Client: The target is thioredoxin from Eleusine coracana subsp. coracana (finger millet), possibly one domain of it, and the binder is a nanobody. Residues are numbered sequentially along each chain.
Target: MLRISFRASVMAAGIADEKKPAVFYYTAVWCGPCRAIAPVISKLSDMYPSIPVYKVDIDMDGLGSKLGPLKIFSVPTFHFYHKGEKASEVVGADVKKLEAAMENLHK
Starting nanobody: QVKLQQSGGGLVQPGGSLRLSCAASESLDNLIRAGWYRQAPGNQRELVATITNDGILNYADSVKGRFTISRDNAKNTVYLQMNNLEPGDTAVYYCNLIVLEGTDRHVFYWGQGTQVTVSS

Here is the predicted structure of the unmutated complex.
Amino acid sequence: MLRISFRASVMAAGIADEKKPAVFYYTAVWCGPCRAIAPVISKLSDMYPSIPVYKVDIDMDGLGSKLGPLKIFSVPTFHFYHKGEKASEVVGADVKKLEAAMENLHK
Amino acid sequence: QVKLQQSGGGLVQPGGSLRLSCAASESLDNLIRAGWYRQAPGNQRELVATITNDGILNYADSVKGRFTISRDNAKNTVYLQMNNLEPGDTAVYYCNLIVLEGTDRHVFYWGQGTQVTVSS
């Protein structure tokens, strides 16, 4: 289920306590590559309903100073959390890596 | 890898003007958006102004009519002209460039920051 989050760092900490898988998808409205991969992440979110996908708009108020500590240097960027830790990432609109990362997180 | 060098900050009295510069180490041909952000002590970094590659401007309400973002592609430089400065404009100012790399991502580059102090 695709979800919108305004507090990615707080959500990552909360997910660590619950030890549940999650995906954080960093995007922007002006981002062409983000629009190109949007159908893929939407389809994958539906295929893996047990894995929440949080859509994070990097232009939201209060996020600017948090992108560096979170290691977000480009969009689209996908962070995959398992057992409260970042297990992997996909940088850029790479369909094959995104599909593989979702499948690996599900297993 | 684009590197950004900022200049033009300093101390100014209220009502004064400053122009900030942000020089890029490479051509701005692939630029998607340039912007200026600021951060005062104890606050979050906030957007001040942006200009897109097709010239669309956006300004924070607090600076509209006083600040102007511009760029000079021949010098690979982005500017922020700040007029009628107020003590509330005191902050570290950061330039930001967003560049298309390859066909698959937009990469963020940040300048080192420059202090602007408006004393009264």
Structures here are modelled, and every gain, loss or tie is a computed estimate, not a measurement. The starting nanobody is the first template. Trial 1 is asparagine 53 to serine, in CDR2. If we swap it in, does the nanobody hold onto thioredoxin any differently?

Consultant: Not really; the predicted hold is about the same, so the template stays as it is. Neither the old asparagine nor the new serine has a steady contact with the target. Both are small, polar side chains, which probably explains why so little changes. The model also shows the binder's Ile32 settling against the target's Trp30, but that brings no predicted gain.

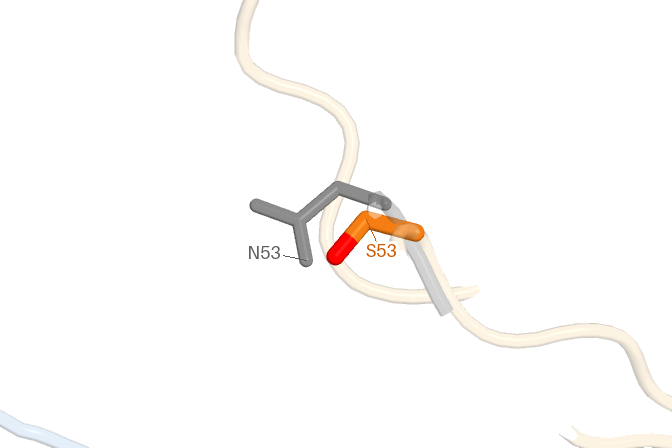
Close-up of asparagine 53 to serine, with the old side chain in gray and the new one in orange; target residues would be blue, but none is close enough to be drawn. Dashes in these pictures mark polar contacts in a single prediction; some don't hold up in repeat predictions, and the text doesn't count them.

Client: Trial 2 changes arginine 105 to methionine, in CDR3. Is binding to the target lower or higher after this mutation?

Consultant: Lower, by prediction, and the template is kept. In the template, Arg105 lies against the target's Ser74, in the loop before Pro76. The model can't place the methionine reliably, so its new contacts are unknown. Methionine has neither the positive charge nor the polarity of arginine, and that is a likely reason it suits this polar neighbor less well.

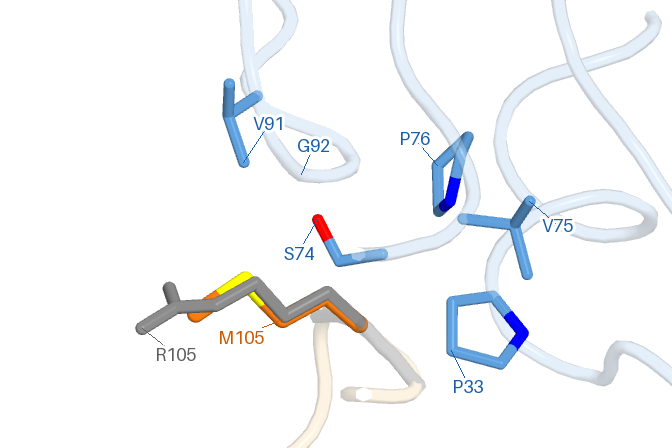
Close-up of arginine 105 to methionine, with the target's Pro33, Ser74, Val75, Pro76, Val91 and Gly92.

Client: Trial 3 combines three mutations: isoleucine 32 to tyrosine in CDR1, and leucine 100 to glycine and aspartate 104 to glutamate in CDR3. Do they make the association less stable?

Consultant: Yes, the association is predicted to become less stable, and the template is unchanged. Before the swap, Ile32 just reaches the target's Trp30 and Leu100 just reaches Pro33. Asp104 does more: it sits against Ala93, and its backbone hydrogen-bonds with that residue's backbone. None of the three replacements gets a dependable position. Glycine removes the leucine side chain altogether, which may cost some contact, but the trial can't say which mutation does the harm.

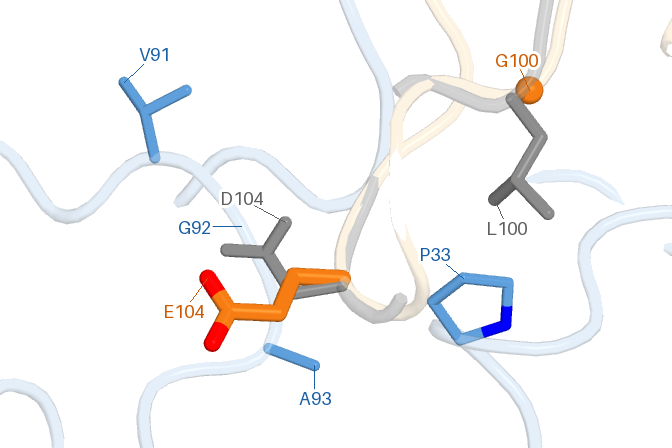
Close-up of aspartate 104 to glutamate and leucine 100 to glycine, with the target's Pro33, Val91, Gly92 and Ala93.

Client: Trial 4 is isoleucine 98 to leucine, in CDR3. Does the nanobody hold on any differently with leucine there?

Consultant: Yes, it is expected to lose some hold, so Ile98 stays in the template. That isoleucine rests against the target's Trp30, a large aromatic residue in a loop. Where the leucine goes is uncertain. The two side chains are equally greasy and have the same number of atoms, so the difference probably lies in their shape.

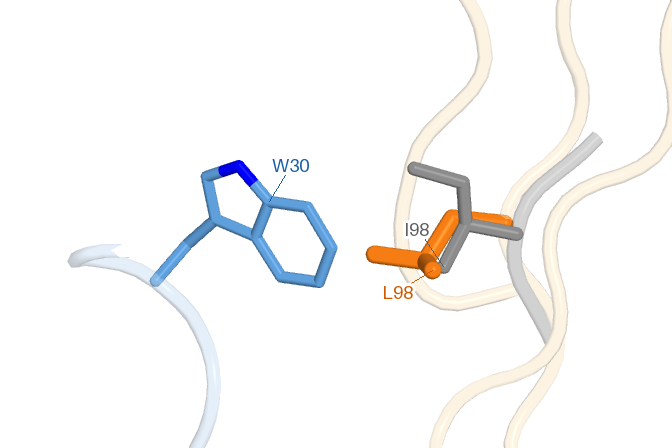
Close-up of isoleucine 98 to leucine, with the target's Trp30.

Client: Trial 5 makes three mutations to the same template: isoleucine 32 to leucine, isoleucine 98 to valine and phenylalanine 108 to tyrosine. Is binding lower or higher?

Consultant: Much lower, according to the prediction, and the template holds. Ile32 and Ile98 both meet the target's Trp30. Phe108, in CDR3, lies among Ile58, Phe73, Ser74 and Val75 of the target, and its backbone hydrogen-bonds with the backbone of Phe73. The model settles none of the new side chains. Tyrosine would bring a polar hydroxyl to a mostly greasy patch, which may hurt, though the three effects can't be separated.

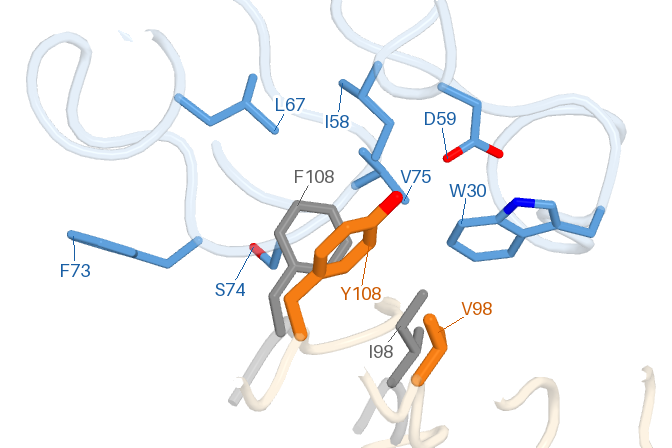
Close-up of phenylalanine 108 to tyrosine and isoleucine 98 to valine, with the target's Trp30, Ile58, Asp59, Leu67, Phe73, Ser74 and Val75.

Client: Trial 6 pairs leucine 100 to isoleucine with phenylalanine 108 to glutamine. Is the association less stable with both in place?

Consultant: Yes, it is predicted to be less stable, and neither mutation is carried forward. Leu100 has only a marginal contact with the target's Pro33, whereas Phe108 fills the patch around Ile58, Phe73 and Val75. The model is unsure of both new side chains. Glutamine is polar and has no aromatic ring, so it looks poorly suited to that patch; still, the isoleucine could share the blame.

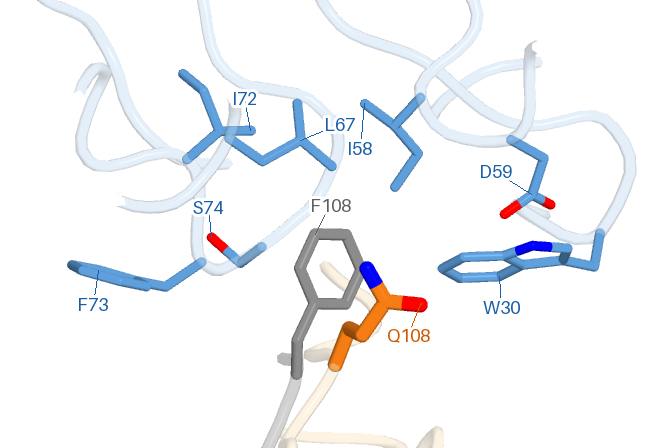
Close-up of phenylalanine 108 to glutamine, with the target's Trp30, Ile58, Asp59, Leu67, Ile72, Phe73 and Ser74.

Client: Trial 7 brings aspartate 104 to proline, arginine 105 to glutamine and phenylalanine 108 to methionine. Does the nanobody hold on any differently?

Consultant: Yes, its modelled hold weakens, and the template remains the starting design. All three positions touch the target: Asp104 at Ala93, Arg105 at Ser74, and Phe108 at the patch around Phe73. No replacement has a trustworthy position. Two charged side chains and an aromatic ring disappear together, which may account for the loss without showing which one matters most.

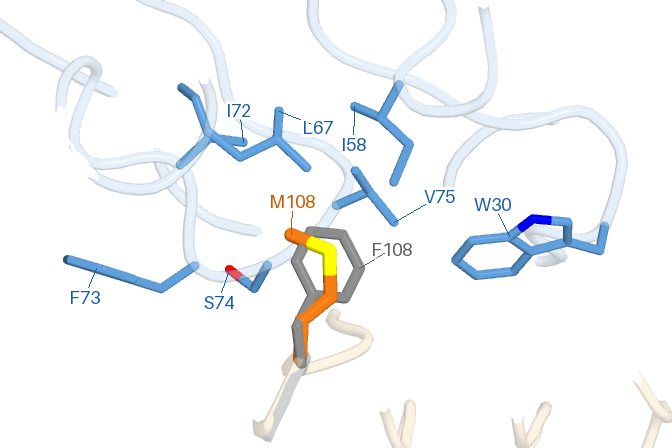
Close-up of phenylalanine 108 to methionine, with the target's Trp30, Ile58, Leu67, Ile72, Phe73, Ser74 and Val75.

Client: Trial 8 joins isoleucine 32 to histidine with phenylalanine 108 to leucine. Is binding lower or higher?

Consultant: Much higher, by prediction, so this pair becomes the new template. His32 now rests firmly against the target's Trp30, where isoleucine made only slight contact. Leu108 keeps Ile58, Phe73 and Ser74 and the backbone hydrogen bond with Phe73, but gives up Val75. Elsewhere, the binder's Arg45 reaches Ser65 and its Leu100 sits closer to Pro33. An aromatic histidine beside an aromatic tryptophan is a plausible part of the gain, but the pair is tested only together.

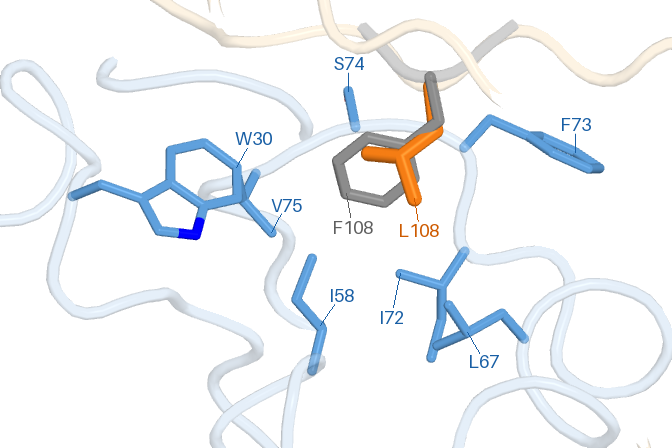
Close-up of phenylalanine 108 to leucine, with the target's Trp30, Ile58, Leu67, Ile72, Phe73, Ser74 and Val75.

Client: Trial 9 starts from that new template and changes histidine 106 to tyrosine, in CDR3. Does this make the association less stable?

Consultant: No, the association is predicted to become more stable, and Tyr106 joins the template. Both side chains lie against the target's Trp30, Cys31 and Pro33, and the backbone hydrogen bond with Val75 is kept. Contacts from the binder's Leu100, Arg105 and Val107 actually drop away, so the contact list doesn't explain the gain. Tyrosine's larger aromatic side chain may simply cover this surface better.

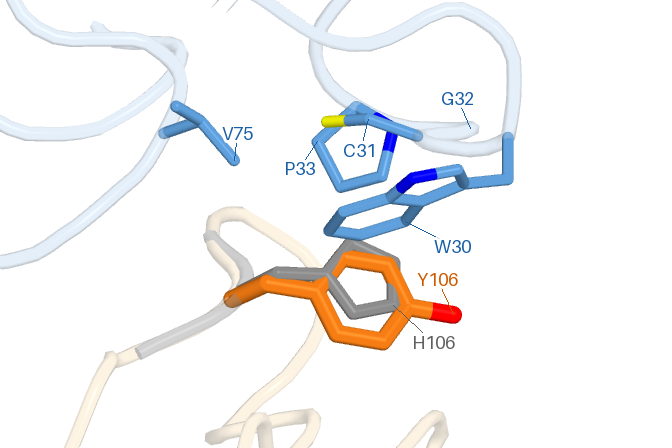
Close-up of histidine 106 to tyrosine, with the target's Trp30, Cys31, Gly32, Pro33 and Val75.

Client: Trial 10 takes that template and adds asparagine 53 to glycine, glutamate 101 to valine and leucine 108 to phenylalanine. Does the nanobody hold on any differently?

Consultant: Yes, it is predicted to hold on better, and all three mutations enter the template. Positions 53 and 101 have no steady target contact before or after. At 108, the returning phenylalanine keeps leucine's contacts and adds Leu67, Ile72 and Val75, with the backbone bond to Phe73 intact. Its greater greasy surface is a reasonable explanation, although the other two mutations may contribute.

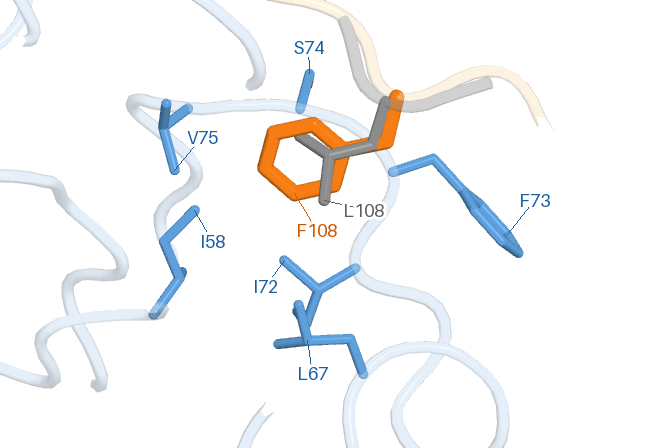
Close-up of leucine 108 to phenylalanine, with the target's Ile58, Leu67, Ile72, Phe73, Ser74 and Val75.

Client: Trial 11 tests tyrosine 106 to serine together with phenylalanine 108 to tyrosine. Is binding to the target lower or higher?

Consultant: Far lower, on the model's estimate, and the template stays put. Tyr106 covers the target's Trp30, Cys31 and Pro33, while Phe108 fills the greasy patch from Ile58 to Val75. Neither new side chain can be placed with confidence. Serine is much smaller than tyrosine and has no ring, so it probably leaves part of the surface uncovered, but the tyrosine at 108 changes at the same time.

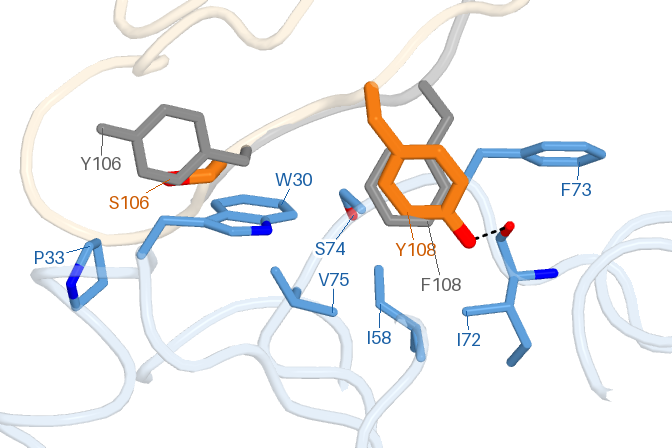
Close-up of phenylalanine 108 to tyrosine and tyrosine 106 to serine, with the target's Trp30, Pro33, Ile58, Ile72, Phe73, Ser74 and Val75.

Client: Trial 12 has leucine 100 to methionine, threonine 103 to proline and phenylalanine 108 to tryptophan. Is the association less stable?

Consultant: Yes, less stable by prediction, and the template is kept. Met100 gains a fuller contact with the target's Pro33, Pro103 stays at its edge, and the binder's Val107 picks up Ser74. Trp108 keeps most of the patch and the backbone bond with Phe73, but loses Leu67. The salt bridge between the binder's Arg33 and the target's Asp59 also disappears. Losing that pairing of opposite charges may outweigh the small gains, whichever mutation causes it.

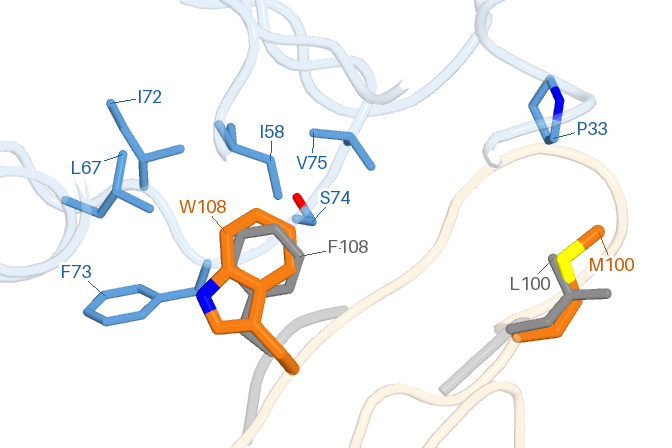
Close-up of phenylalanine 108 to tryptophan and leucine 100 to methionine, with the target's Pro33, Ile58, Leu67, Ile72, Phe73, Ser74 and Val75.

Client: Trial 13 brings isoleucine 98 to valine, aspartate 104 to tyrosine and tyrosine 106 to aspartate. Does the nanobody hold on any differently?

Consultant: Yes, it is predicted to lose a great deal of its hold, so none of these is adopted. In the template, Ile98 and Tyr106 both meet the target's Trp30, and Asp104 sits at Ala93. The new side chains have no settled positions. Aspartate at 106 puts a small, charged group where a large aromatic one lay, a likely misfit, but the damage can't be assigned to it alone.

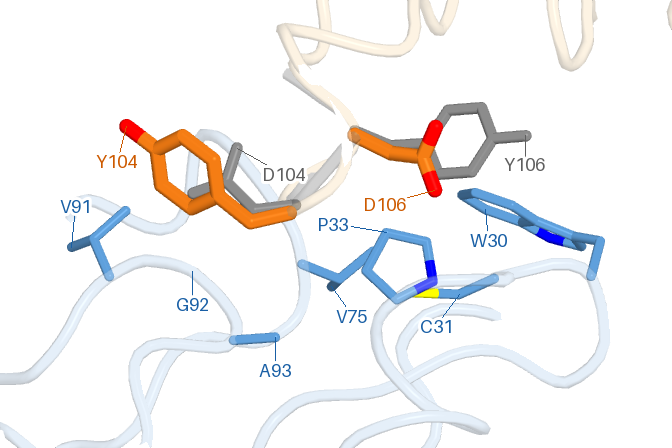
Close-up of tyrosine 106 to aspartate and aspartate 104 to tyrosine, with the target's Trp30, Cys31, Pro33, Val75, Val91, Gly92 and Ala93.

Client: Trial 14 is a single mutation, histidine 32 to leucine. Is binding lower or higher?

Consultant: Lower, as predicted, and His32 remains in the template. Leucine still touches the target's Trp30, and the binder's Phe108 now reaches Trp30 too, while Val107 gains Ser74. Against that, the salt bridge from the binder's Arg33 to the target's Asp59 is lost. Leucine also lacks histidine's aromatic ring and polarity, which may matter beside Trp30.

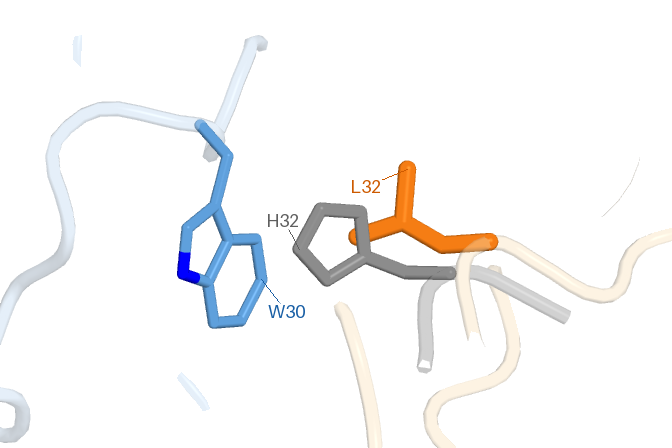
Close-up of histidine 32 to leucine, with the target's Trp30.

Client: Trial 15 changes histidine 32 to isoleucine, valine 101 to glutamate and aspartate 104 to serine. Do these make the association less stable?

Consultant: Yes, much less stable in the prediction, and the template is untouched. The first two mutations restore residues of the starting design. His32 touches the target's Trp30, Val101 has no steady contact, and Asp104 lies at Ala93 with its backbone bond. The model places none of the replacements reliably. Serine removes the negative charge at 104, a possible factor, but the three mutations remain entangled.

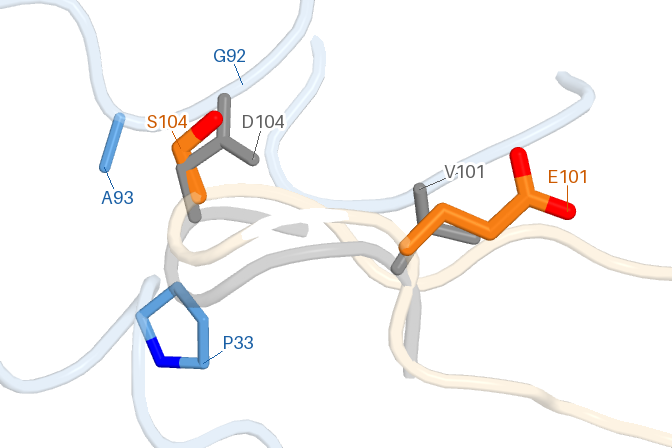
Close-up of aspartate 104 to serine and valine 101 to glutamate, with the target's Pro33, Gly92 and Ala93.

Client: Trial 16 combines arginine 105 to tyrosine, tyrosine 106 to methionine and phenylalanine 108 to valine. Does the nanobody hold on any differently?

Consultant: Yes, the computed hold is far weaker, and the template stands. Here Arg105 rests on the target's Gly92, Tyr106 on Trp30, Cys31 and Pro33, and Phe108 in its greasy patch. All three new positions are uncertain. Valine is much smaller than phenylalanine and probably fills less of the patch, though the other two changes could matter as much.

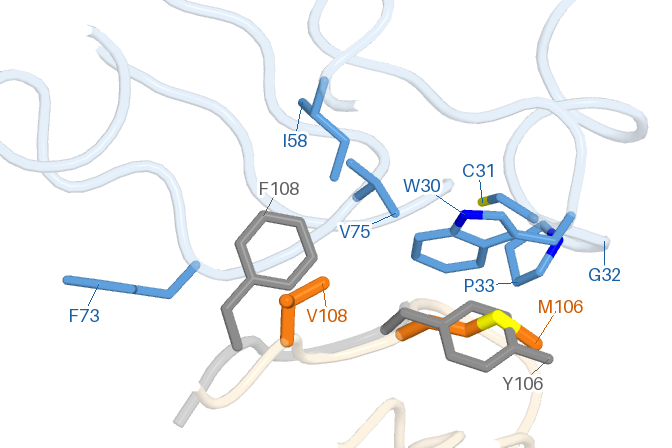
Close-up of tyrosine 106 to methionine and phenylalanine 108 to valine, with the target's Trp30, Cys31, Gly32, Pro33, Ile58, Phe73 and Val75.

Client: Trial 17 is tyrosine 106 to phenylalanine alone. Is binding lower or higher?

Consultant: Lower, by prediction, so Tyr106 stays. Phenylalanine keeps the contacts with the target's Trp30, Cys31 and Pro33 and the backbone bond with Val75, and the binder's Val107 even gains Ser74. The contacts therefore don't explain the loss. The side chains differ only by tyrosine's hydroxyl, so that polar group seems to be worth having here.

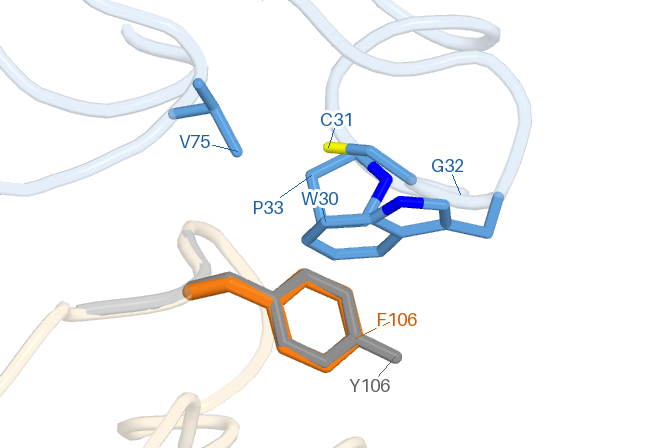
Close-up of tyrosine 106 to phenylalanine, with the target's Trp30, Cys31, Gly32, Pro33 and Val75.

Client: Trial 18 brings arginine 33 to phenylalanine in CDR1, with aspartate 104 to glutamate and arginine 105 to lysine. Is the association less stable?

Consultant: Yes, it is predicted to be far less stable, and the template is retained. Glu104 keeps the contact and backbone bond with the target's Ala93, and Lys105 still rests on Gly92. Phe33, however, has no steady contact, and the salt bridge to Asp59 is gone. An uncharged ring can't replace that charge pairing, which is the likeliest reason, though not an isolated one.

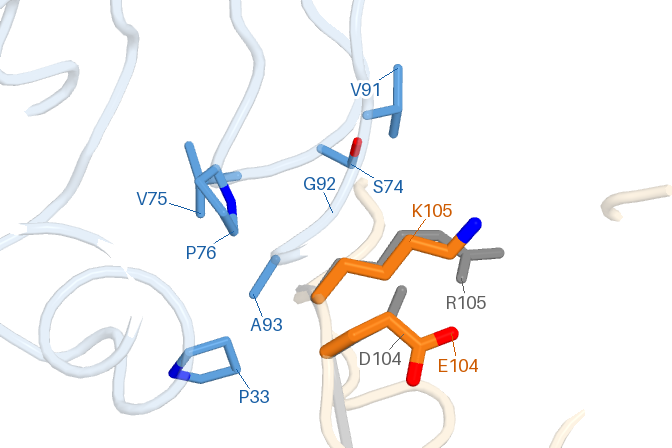
Close-up of aspartate 104 to glutamate and arginine 105 to lysine, with the target's Pro33, Ser74, Val75, Pro76, Val91, Gly92 and Ala93.

Client: Which design is best overall, and what does this target want from a binder?

Consultant: The best is the template from trial 10, predicted to bind far better than the start, with moderate confidence in its interface. It differs by His32, Gly53, Val101 and Tyr106.
Final nanobody: QVKLQQSGGGLVQPGGSLRLSCAASESLDNLHRAGWYRQAPGNQRELVATITGDGILNYADSVKGRFTISRDNAKNTVYLQMNNLEPGDTAVYYCNLIVLVGTDRYVFYWGQGTQVTVSS

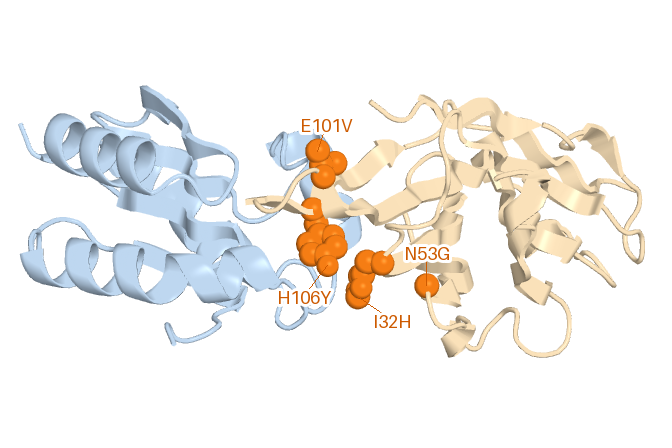
The whole final complex, with the target in pale blue, the binder in pale orange and the side chains that differ from the start as orange spheres.

Consultant: The predictions favor a binder that covers the target's Trp30 and fills the greasy patch around Phe73. For Trp30, they favor histidine at 32, isoleucine at 98 and tyrosine at 106. Leucine does worse at 32 and at 98 when tested alone, and at 106 tyrosine beats both histidine and phenylalanine in single swaps.

For the patch, a large, greasy side chain at 108 looks best. Phenylalanine is the final choice and leucine also appears in an improved design, but both arrive alongside other mutations. Tyrosine, glutamine, methionine, tryptophan and valine appear there only in weaker combinations, so the case against each is suggestive.

Charge matters at the edges. Arginine at 33 pairs with the target's Asp59, and that bridge is missing in three weaker variants. Arginine at 105 is favored over methionine in a direct test; lysine, glutamine and tyrosine are tried only in combinations. Aspartate at 104 is worth keeping beside Ala93, though its replacements are never tested alone. Position 53, away from the target, tolerates serine and offers little to gain by itself. Above all, the predictions advise against trading the aromatic cover at 106 for something small or charged, or giving up the charge at 33.